# Fitting a minibinder to a MerR-type protein

A tyrosine stands out on one helical face of the target, a bacterial HTH MerR-type domain-containing protein. Its ring offers a surface for packing and its hydroxyl a partner for hydrogen bonds, amid aliphatic side chains bordered by glutamates and lysines.

Target sequence: MQNNSEFSKNNMPLDPQVPMFSISVIAGILNIKVSTLRTYEKSKLLLPTRSPKNRRLYSLNDIERCKFIQYLNKTLKINLTGVKIILCLLAEIEIKPFEYLSYVNKVSEKMKFYTNYLEIQSQN

Starting minibinder, 85 residues: SEEDEAFDAELEALLRRIGYRGPVSADERRVFRRLMRIFRALLRTGNRTLIAAALYALELAAEQPRLSRVKRAIIRHVARLLAAQ

Co-folded model of the target and the binder:
């Protein structure tokens, strides 16, 4: 029996979708500026829930989404508009935020193998 | 809408071409329409790195074991369109 069937029985207090982290906490976890998170929200890459006191709250899924946004934007040099398109694509093919790391590694490996020609062409 | 009707017709033609004769759910039609719009958005960027990333993402997604035959066909179709660019 695989562990996936046990998540519904464990009644986990940290459901990956439950918003629970303040903006300063998530910025600290990610080692990024709060202003970066506000930029992601303004660009509609990240849609945090509001608490009853109207404070932004972030989930574990939001943390994984931000790690992925950082990789695409800072490592692969894809602008935020392109990052939005990829996030929309992943949602349509039903890749969940906690699968992003594995998916990123697989795509990144294929891209490193192939992208020498693409990067050389873009530098010309 | 005219665009939705065109996408629905393209999906029907795709499924006919692969010999699929079964039902097509509203969810599957919606997925096709949205992936086609994403494909067109990717083309508008002109960004070769982004298009390559999307192509590889779709190729990996086509191997998921829980996809319906219709969704797998849709994903492979959009991947083929990107590869032709």
């Amino acid at each position: 029996m695989q562990n996936n069937s046990e998540f519904s029985k464990n009644n986990m207090p940290l459901d990956p979708q439950v918003p629970m982290f303040s903006i300063s906490v998530i910025a600290g976890i990610l080692n990024i500026k709060v202003s970066t998170l506000r930029t992601y929200e303004k660009s509609k890459l990240l849609l945090p829930t509001r608490s009853p006191k109207n404070r932004r709250l972030y989930s574990l899924n939001d943390i994984e989404r931000c790690k992925f946004i950082q990789y695409l934007n800072k490592t692969l040099k894809i602008n935020l508009t392109g990052v939005k398109i990829i996030l929309c694509l992943l949602a349509e093919i039903e890749i969940k935020p906690f699968e992003y790391l594995s998916y990123v590694n697989k795509v990144s490996e294929k891209m490193k193998f192939y992208t020498n020609y693409l990067e050389i062409q873009s530098q010309n | 809408s005219e665009e939705d009707e065109a996408f629905d017709a393209e999906l029907e033609a795709l499924l006919r071409r692969i010999g699929y004769r079964g039902p097509v759910s509203a969810d599957e039609r919606r997925v096709f329409r949205r992936l086609m719009r994403i494909f067109r958005a990717l083309l508008r960027t002109g960004n070769r790195t982004l298009i390559a990333a999307a192509l590889y993402a779709l190729e990996l997604a086509a191997e998921q074991p829980r996809l319906s035959r219709v969704k797998r066909a849709i994903i492979r179709h959009v991947a083929r369109l990107l590869a032709a660019q």

All structures and binding outcomes here come from computational prediction, not measurement. The tyrosine is target Y103, and the binder meets the site with its helices 2, 3 and 4. Each round applies script-chosen substitutions to the best design so far, and they are carried forward only if they improve on it. Residues belong to the binder unless introduced as the target's.

## Helix 3 and its neighbours

Round 1 tries Y56D+A61L in helix 3. Y56 lies against target K110, M111 and Y114, while A61 touches target I93 and hydrogen-bonds through its backbone to target Y103. The pair is predicted to make the binder far less sticky toward the target. No reliable complex emerges. Aspartate probably cannot replace the ring's packing, and leucine may crowd the close approach at position 61.

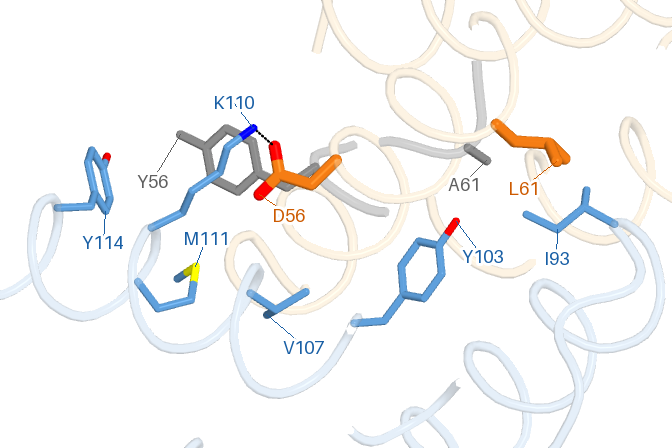
A61L and Y56D near target I93, Y103, K110 and M111, with old side chains gray, new ones orange and target residues blue. Only one of the repeated predictions is pictured each time, with dashes for its possible hydrogen bonds; the text goes by what most predictions agree on, which may be fewer bonds.

Round 2 makes L35A+L50I+A53G. L35, in helix 2, meets target E92 and I93. In helix 3, L50 rests on target I78, G82 and I86, and A53 on target M111. Predicted binding afterward is much weaker, and the binder's placement becomes uncertain. Trimming side chains removes nonpolar surface, while glycine and β-branched isoleucine suit helices less well, so both packing and fold may suffer.

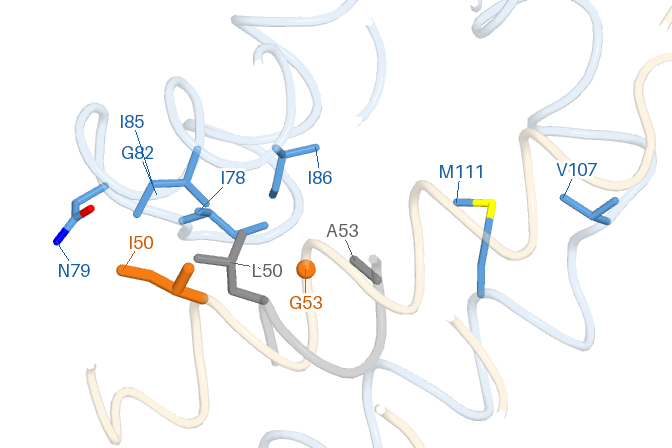
L50I and A53G beside target I78, G82, I86 and M111.

Round 3 brings R48Y+A52W+K71Y. R48 grazes target L118 and Q121, A52 has no lasting contact, and K71, in helix 4, forms a salt bridge with target E94. The set is expected to weaken binding. Y48 and W52 only skim the area around target Y114, and Y71 hydrogen-bonds to the backbone of target E92. Target Y103 trades its backbone partner, A61, for A53. The new contacts may not repay the lost salt bridge.

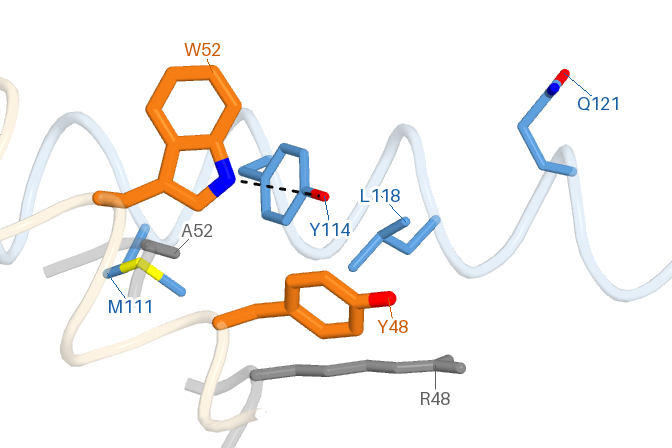
A52W and R48Y with target M111, Y114, L118 and Q121.

Round 4 applies L42A+L50Q+A61F. L42 covers target I85, L50 the patch around target I86, and A61 target I93. If tested, this variant should fall behind the best design so far. The binder shifts: A42 loses contact, Q50 moves to target T81, and F61 lies on target E92 and I93. Giving up the leucines' nonpolar packing is a plausible cause, as is the bulk at 61.

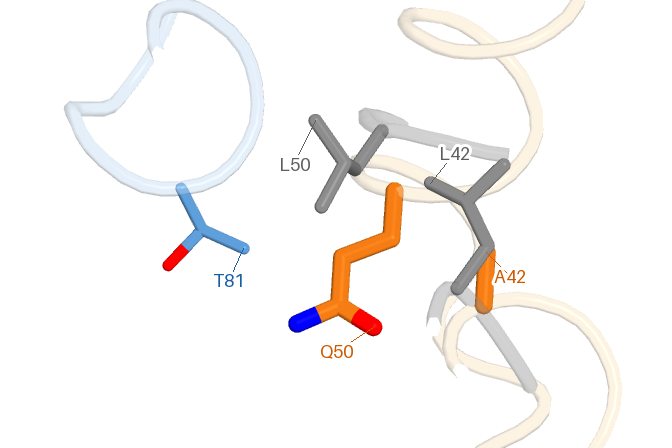
L50Q and L42A near target T81, with the old binder laid onto the new pose.

Round 5 tests A54H+A57K+K71Y. A54 lightly touches target I86 and L89, A57 brushes target L89, I93 and Y103, and K71 pairs with target E94. Once these substitutions are introduced, the modelled interaction weakens sharply, leaving no dependable arrangement. Both alanines face largely hydrophobic surface, where bigger polar side chains probably find neither room nor partners.

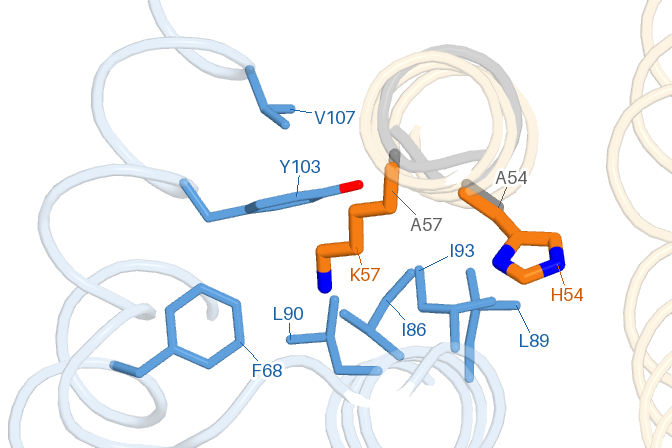
A57K and A54H near target I86, L89, I93 and Y103, with the variant laid onto the earlier design's pose.

## The charged edges at target E92 and K110

Round 6 makes I18V+V31T+Y56A. I18, in helix 1, lies off the interface, V31 just reaches target E92, and Y56 spans target K110, M111 and Y114. The set renders the binder stickier in the prediction and is carried forward. T31 hydrogen-bonds to target E92, A56 retains contact with target K110, and V18 stays clear. A hydroxyl suits a glutamate neighbour, and less bulk at 56 may help helix 3 settle, though neither effect is isolated. The ring is evidently dispensable, which shifts suspicion in round 1 to the aspartate or leucine.

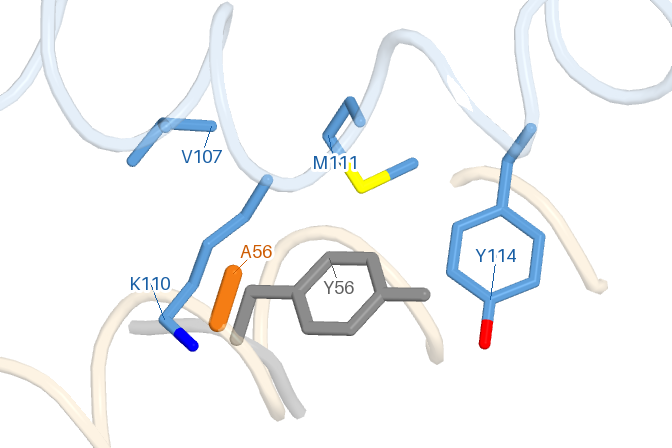
Y56A beside target V107, K110, M111 and Y114.

Round 7 tries L35R+K71D, where L35 leans on target E92 and K71 bridges to target E94. Computed binding after the pair is far weaker, with no trustworthy placement. Aspartate would likely repel the glutamate that lysine attracts, and arginine may fit poorly where leucine packs.

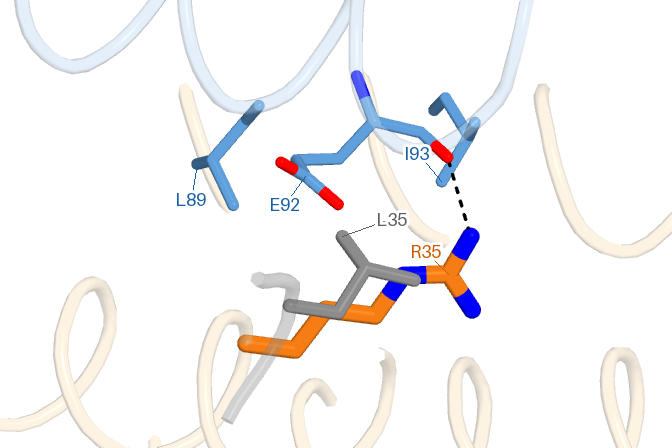
L35R with target L89, E92 and I93.

Round 8 introduces L42Q+A56L+L58M, at positions touching target I85, K110 and L89, respectively. It is expected to weaken binding greatly. Q42 and M58 keep their partners and L56 meets target M111, but the binder moves, pulling L50 off target I86 and L60 off target K106 and K110. Renewed bulk at 56 may displace the helix, and polar glutamine is probably a poor cover for isoleucine.

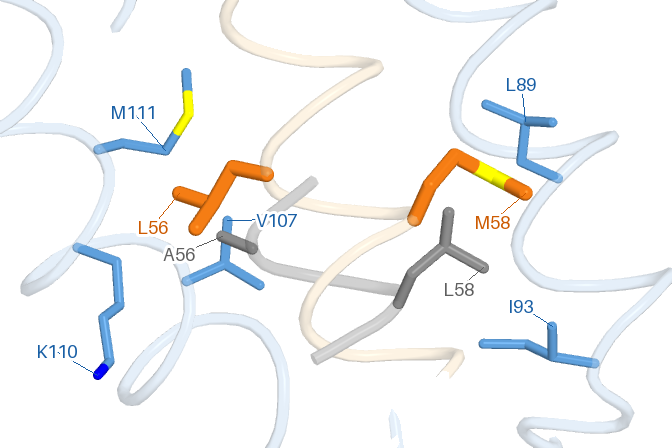
A56L and L58M near target L89, I93, K110 and M111.

## The face opposite target I86 and M111

Round 9 applies A52G+A53S+A56L. A52 and A53 both graze target M111, and A56 touches target K110. In a test, this design should trail the best design so far. G52 brushes target Y114, S53 and L56 meet target M111, and L56 holds target K110 while L60 lets it go. Glycine and serine favor helices less than alanine does, which may outweigh the added packing.

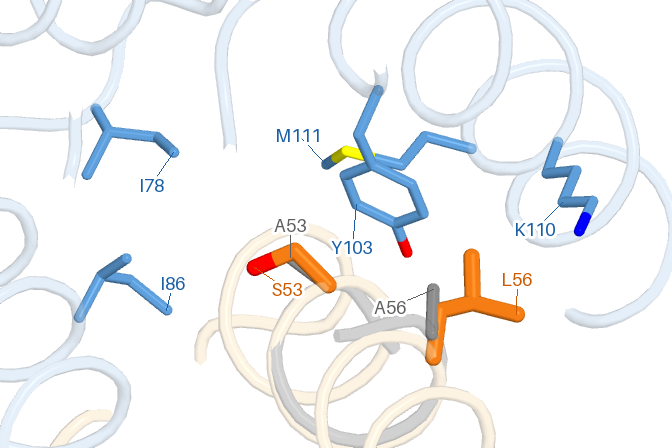
A56L and A53S with target I86, Y103, K110 and M111.

Round 10 tests F7D+A53F. F7, in helix 1, has no stable target contact, and A53 only skims target M111. Once the pair is introduced, the predicted interaction strengthens, and both substitutions are kept. F53 reaches target I86, V104, V107 and M111, while D7 remains off the interface. The ring probably fills a hydrophobic hollow that alanine leaves open, although a contribution from D7 cannot be excluded.

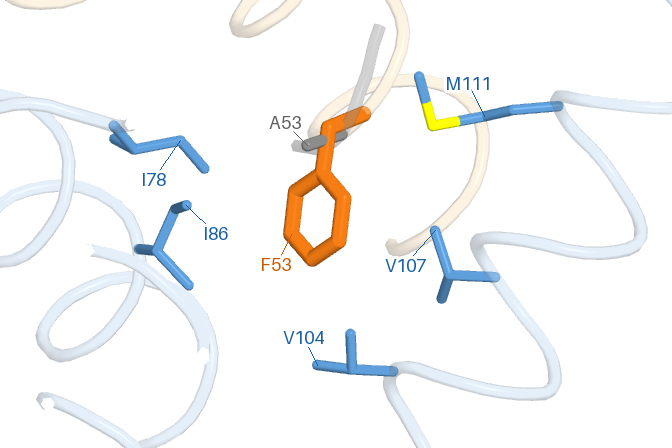
A53F among target I78, I86, V104, V107 and M111.

Round 11 makes I38G+F53Y. I38, in helix 2, sits on target C88 and L89, and F53 occupies the hollow just described. The modelled binder becomes much less sticky. G38 merely grazes target I85, and Y53 gains target F68 and L72 but loses target V104. Glycine strips away packing and may loosen the helix, while tyrosine's hydroxyl may be costly to bury.

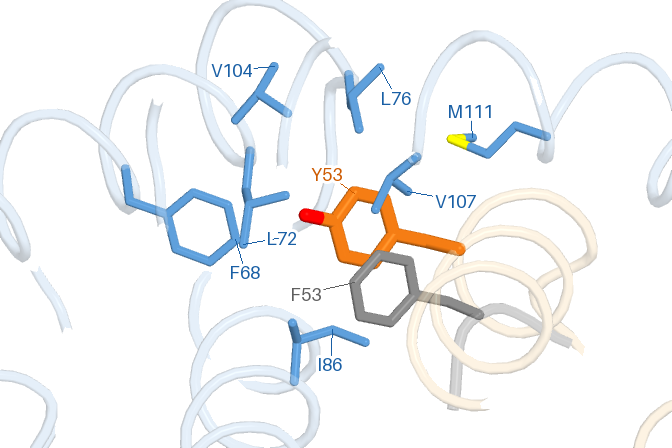
F53Y among target F68, L72, I86, V104 and V107.

Round 12 combines I38G+A56L+A61F. I38 contacts target C88 and L89, A56 target K110, and A61 target I93 and Y103. Binding afterward is predicted to be far weaker, and no credible complex forms. Each substitution has already appeared in a weaker design, so lost bulk on helix 2 and extra bulk on helix 3 may both spoil the fit.

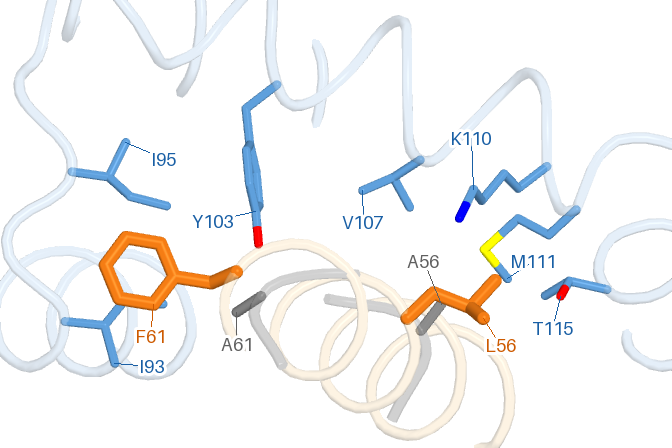
A61F and A56L near target I93, Y103, K110 and M111.

Round 13 tries A54S+L60N. A54 brushes target L89, and L60 lies along target Y103 and K106. The pair is expected to leave binding about as is, and is not kept. S54 makes the same light contact, while N60 hydrogen-bonds to target Y103 and nestles against it and target V107. That polar bond may offset the loss of leucine's nonpolar surface.

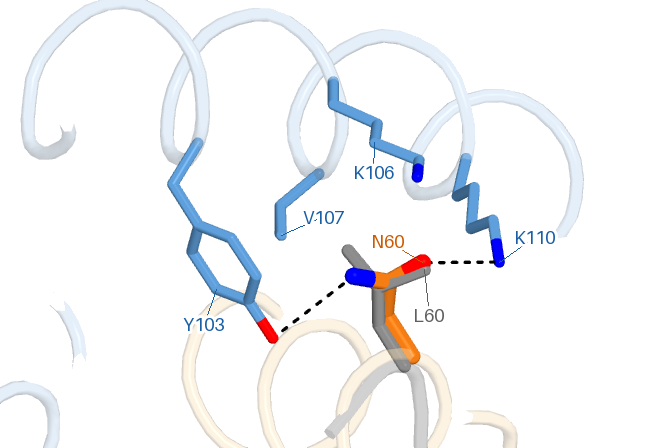
L60N beside target Y103, K106, V107 and K110.

Round 14 brings L50A+A54Q+K71R. L50 covers target G82 and I86, A54 skims target L89, and K71 pairs with target E94. If tested, it should come out behind the best design so far. A50 touches target I78 instead, Q54 presses on target L89, and R71 hydrogen-bonds to the backbone of target E92. Arginine preserves the charge but not the salt bridge, a likely cost alongside the shortened side chain at 50.

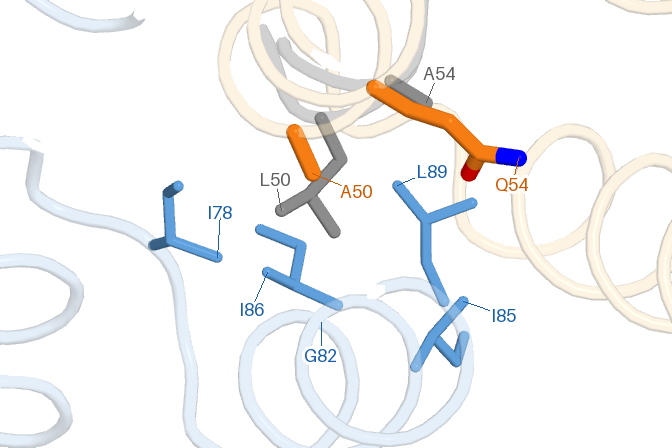
L50A and A54Q with target I78, G82, I86 and L89.

## The binder's outer surface

Round 15 applies T49E+L55R+R69E. T49 faintly touches target M111, while L55 and R69 have no lasting target partners. With these in place, the computed interaction strengthens, and the set is carried forward. None of the new side chains steadily contacts the target. Elsewhere, L67 gains target E94 and I75 target I93, as L50 leaves target G82 and A56 leaves target K110. These contacts do not clearly explain the gain.

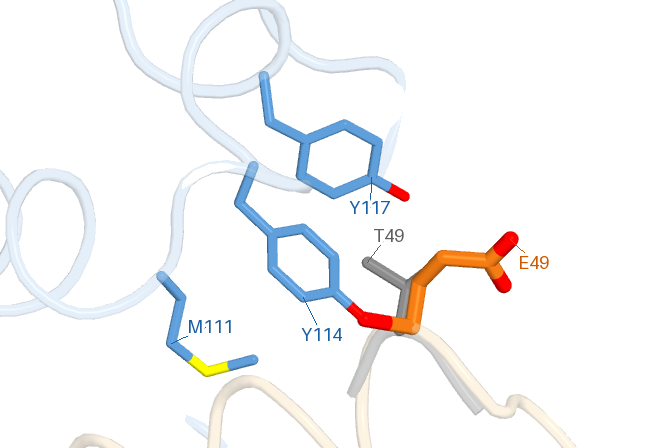
T49E near target M111, Y114 and Y117.

Round 16 makes L11F+S25T+A26E, in helix 1, the following loop and helix 2, all without steady target contact. The binder is predicted to be about as sticky as before, so the set is dropped. The new residues also stay off the target, which probably accounts for the flat result.

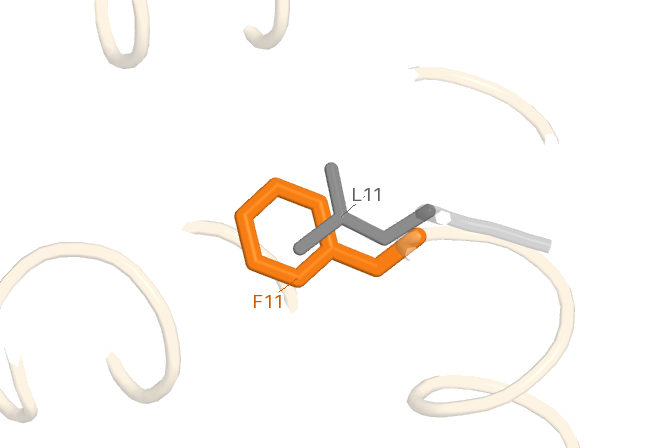
L11F, with no target residue close enough to be drawn.

## Across helices 2 and 3

Round 17 tests R34K+F53T+L60Y. R34 forms a salt bridge with target E92, F53 sits against target I86, V104 and V107, and L60 against target Y103 and K106. Predicted binding after these substitutions is weaker. K34 preserves the bridge, but the binder shifts, T53 retains only target I86, and Y60 lies on target I95 and Y103. Emptying the hollow at 53 is the likeliest cause, though it is not tested alone.

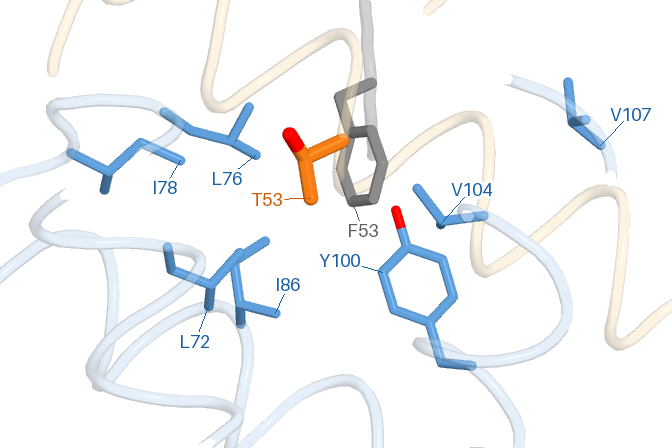
F53T among target I78, I86, V104 and V107.

## The whole interface

The overall best design comes from round 15. It carries F7D+I18V+V31T+T49E+A53F+L55R+Y56A+R69E and is predicted to bind far better than the starting design, with a confidently modelled interface.

Final sequence: SEEDEADDAELEALLRRVGYRGPVSADERRTFRRLMRIFRALLRTGNRELIAFARAALELAAEQPRLSEVKRAIIRHVARLLAAQ

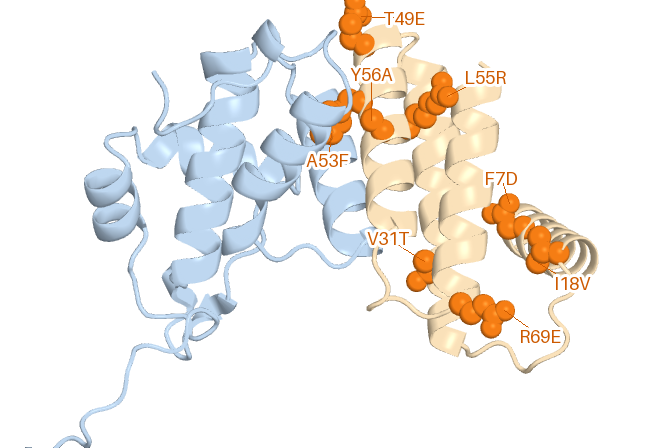
The final complex, with the target pale blue, the binder pale orange and side chains that differ from the start as orange spheres.

Because every round changes several residues, lessons about single positions remain inferences. The predictions favor a hydrophobic centre: phenylalanine at 53 against target I86, V104 and V107, supported by large aliphatic residues at 38, 42, 50 and 58 over target I85, I86, C88 and L89, and by leucine at 35. They favor small side chains at 54, 56, 57 and 61, which probably let helix 3 approach closely enough for its backbone to hydrogen-bond to target Y103. Position 60 appears to accept leucine or asparagine.

At the edges, the favored design pairs opposite charges: R34 with target E92, K71 with target E94, and E63 with target K110. The predictions disfavor glycine in the contacting helices, bulk where helix 3 runs close to the target, replacement of K71, and short or polar side chains in place of the central hydrophobic residues.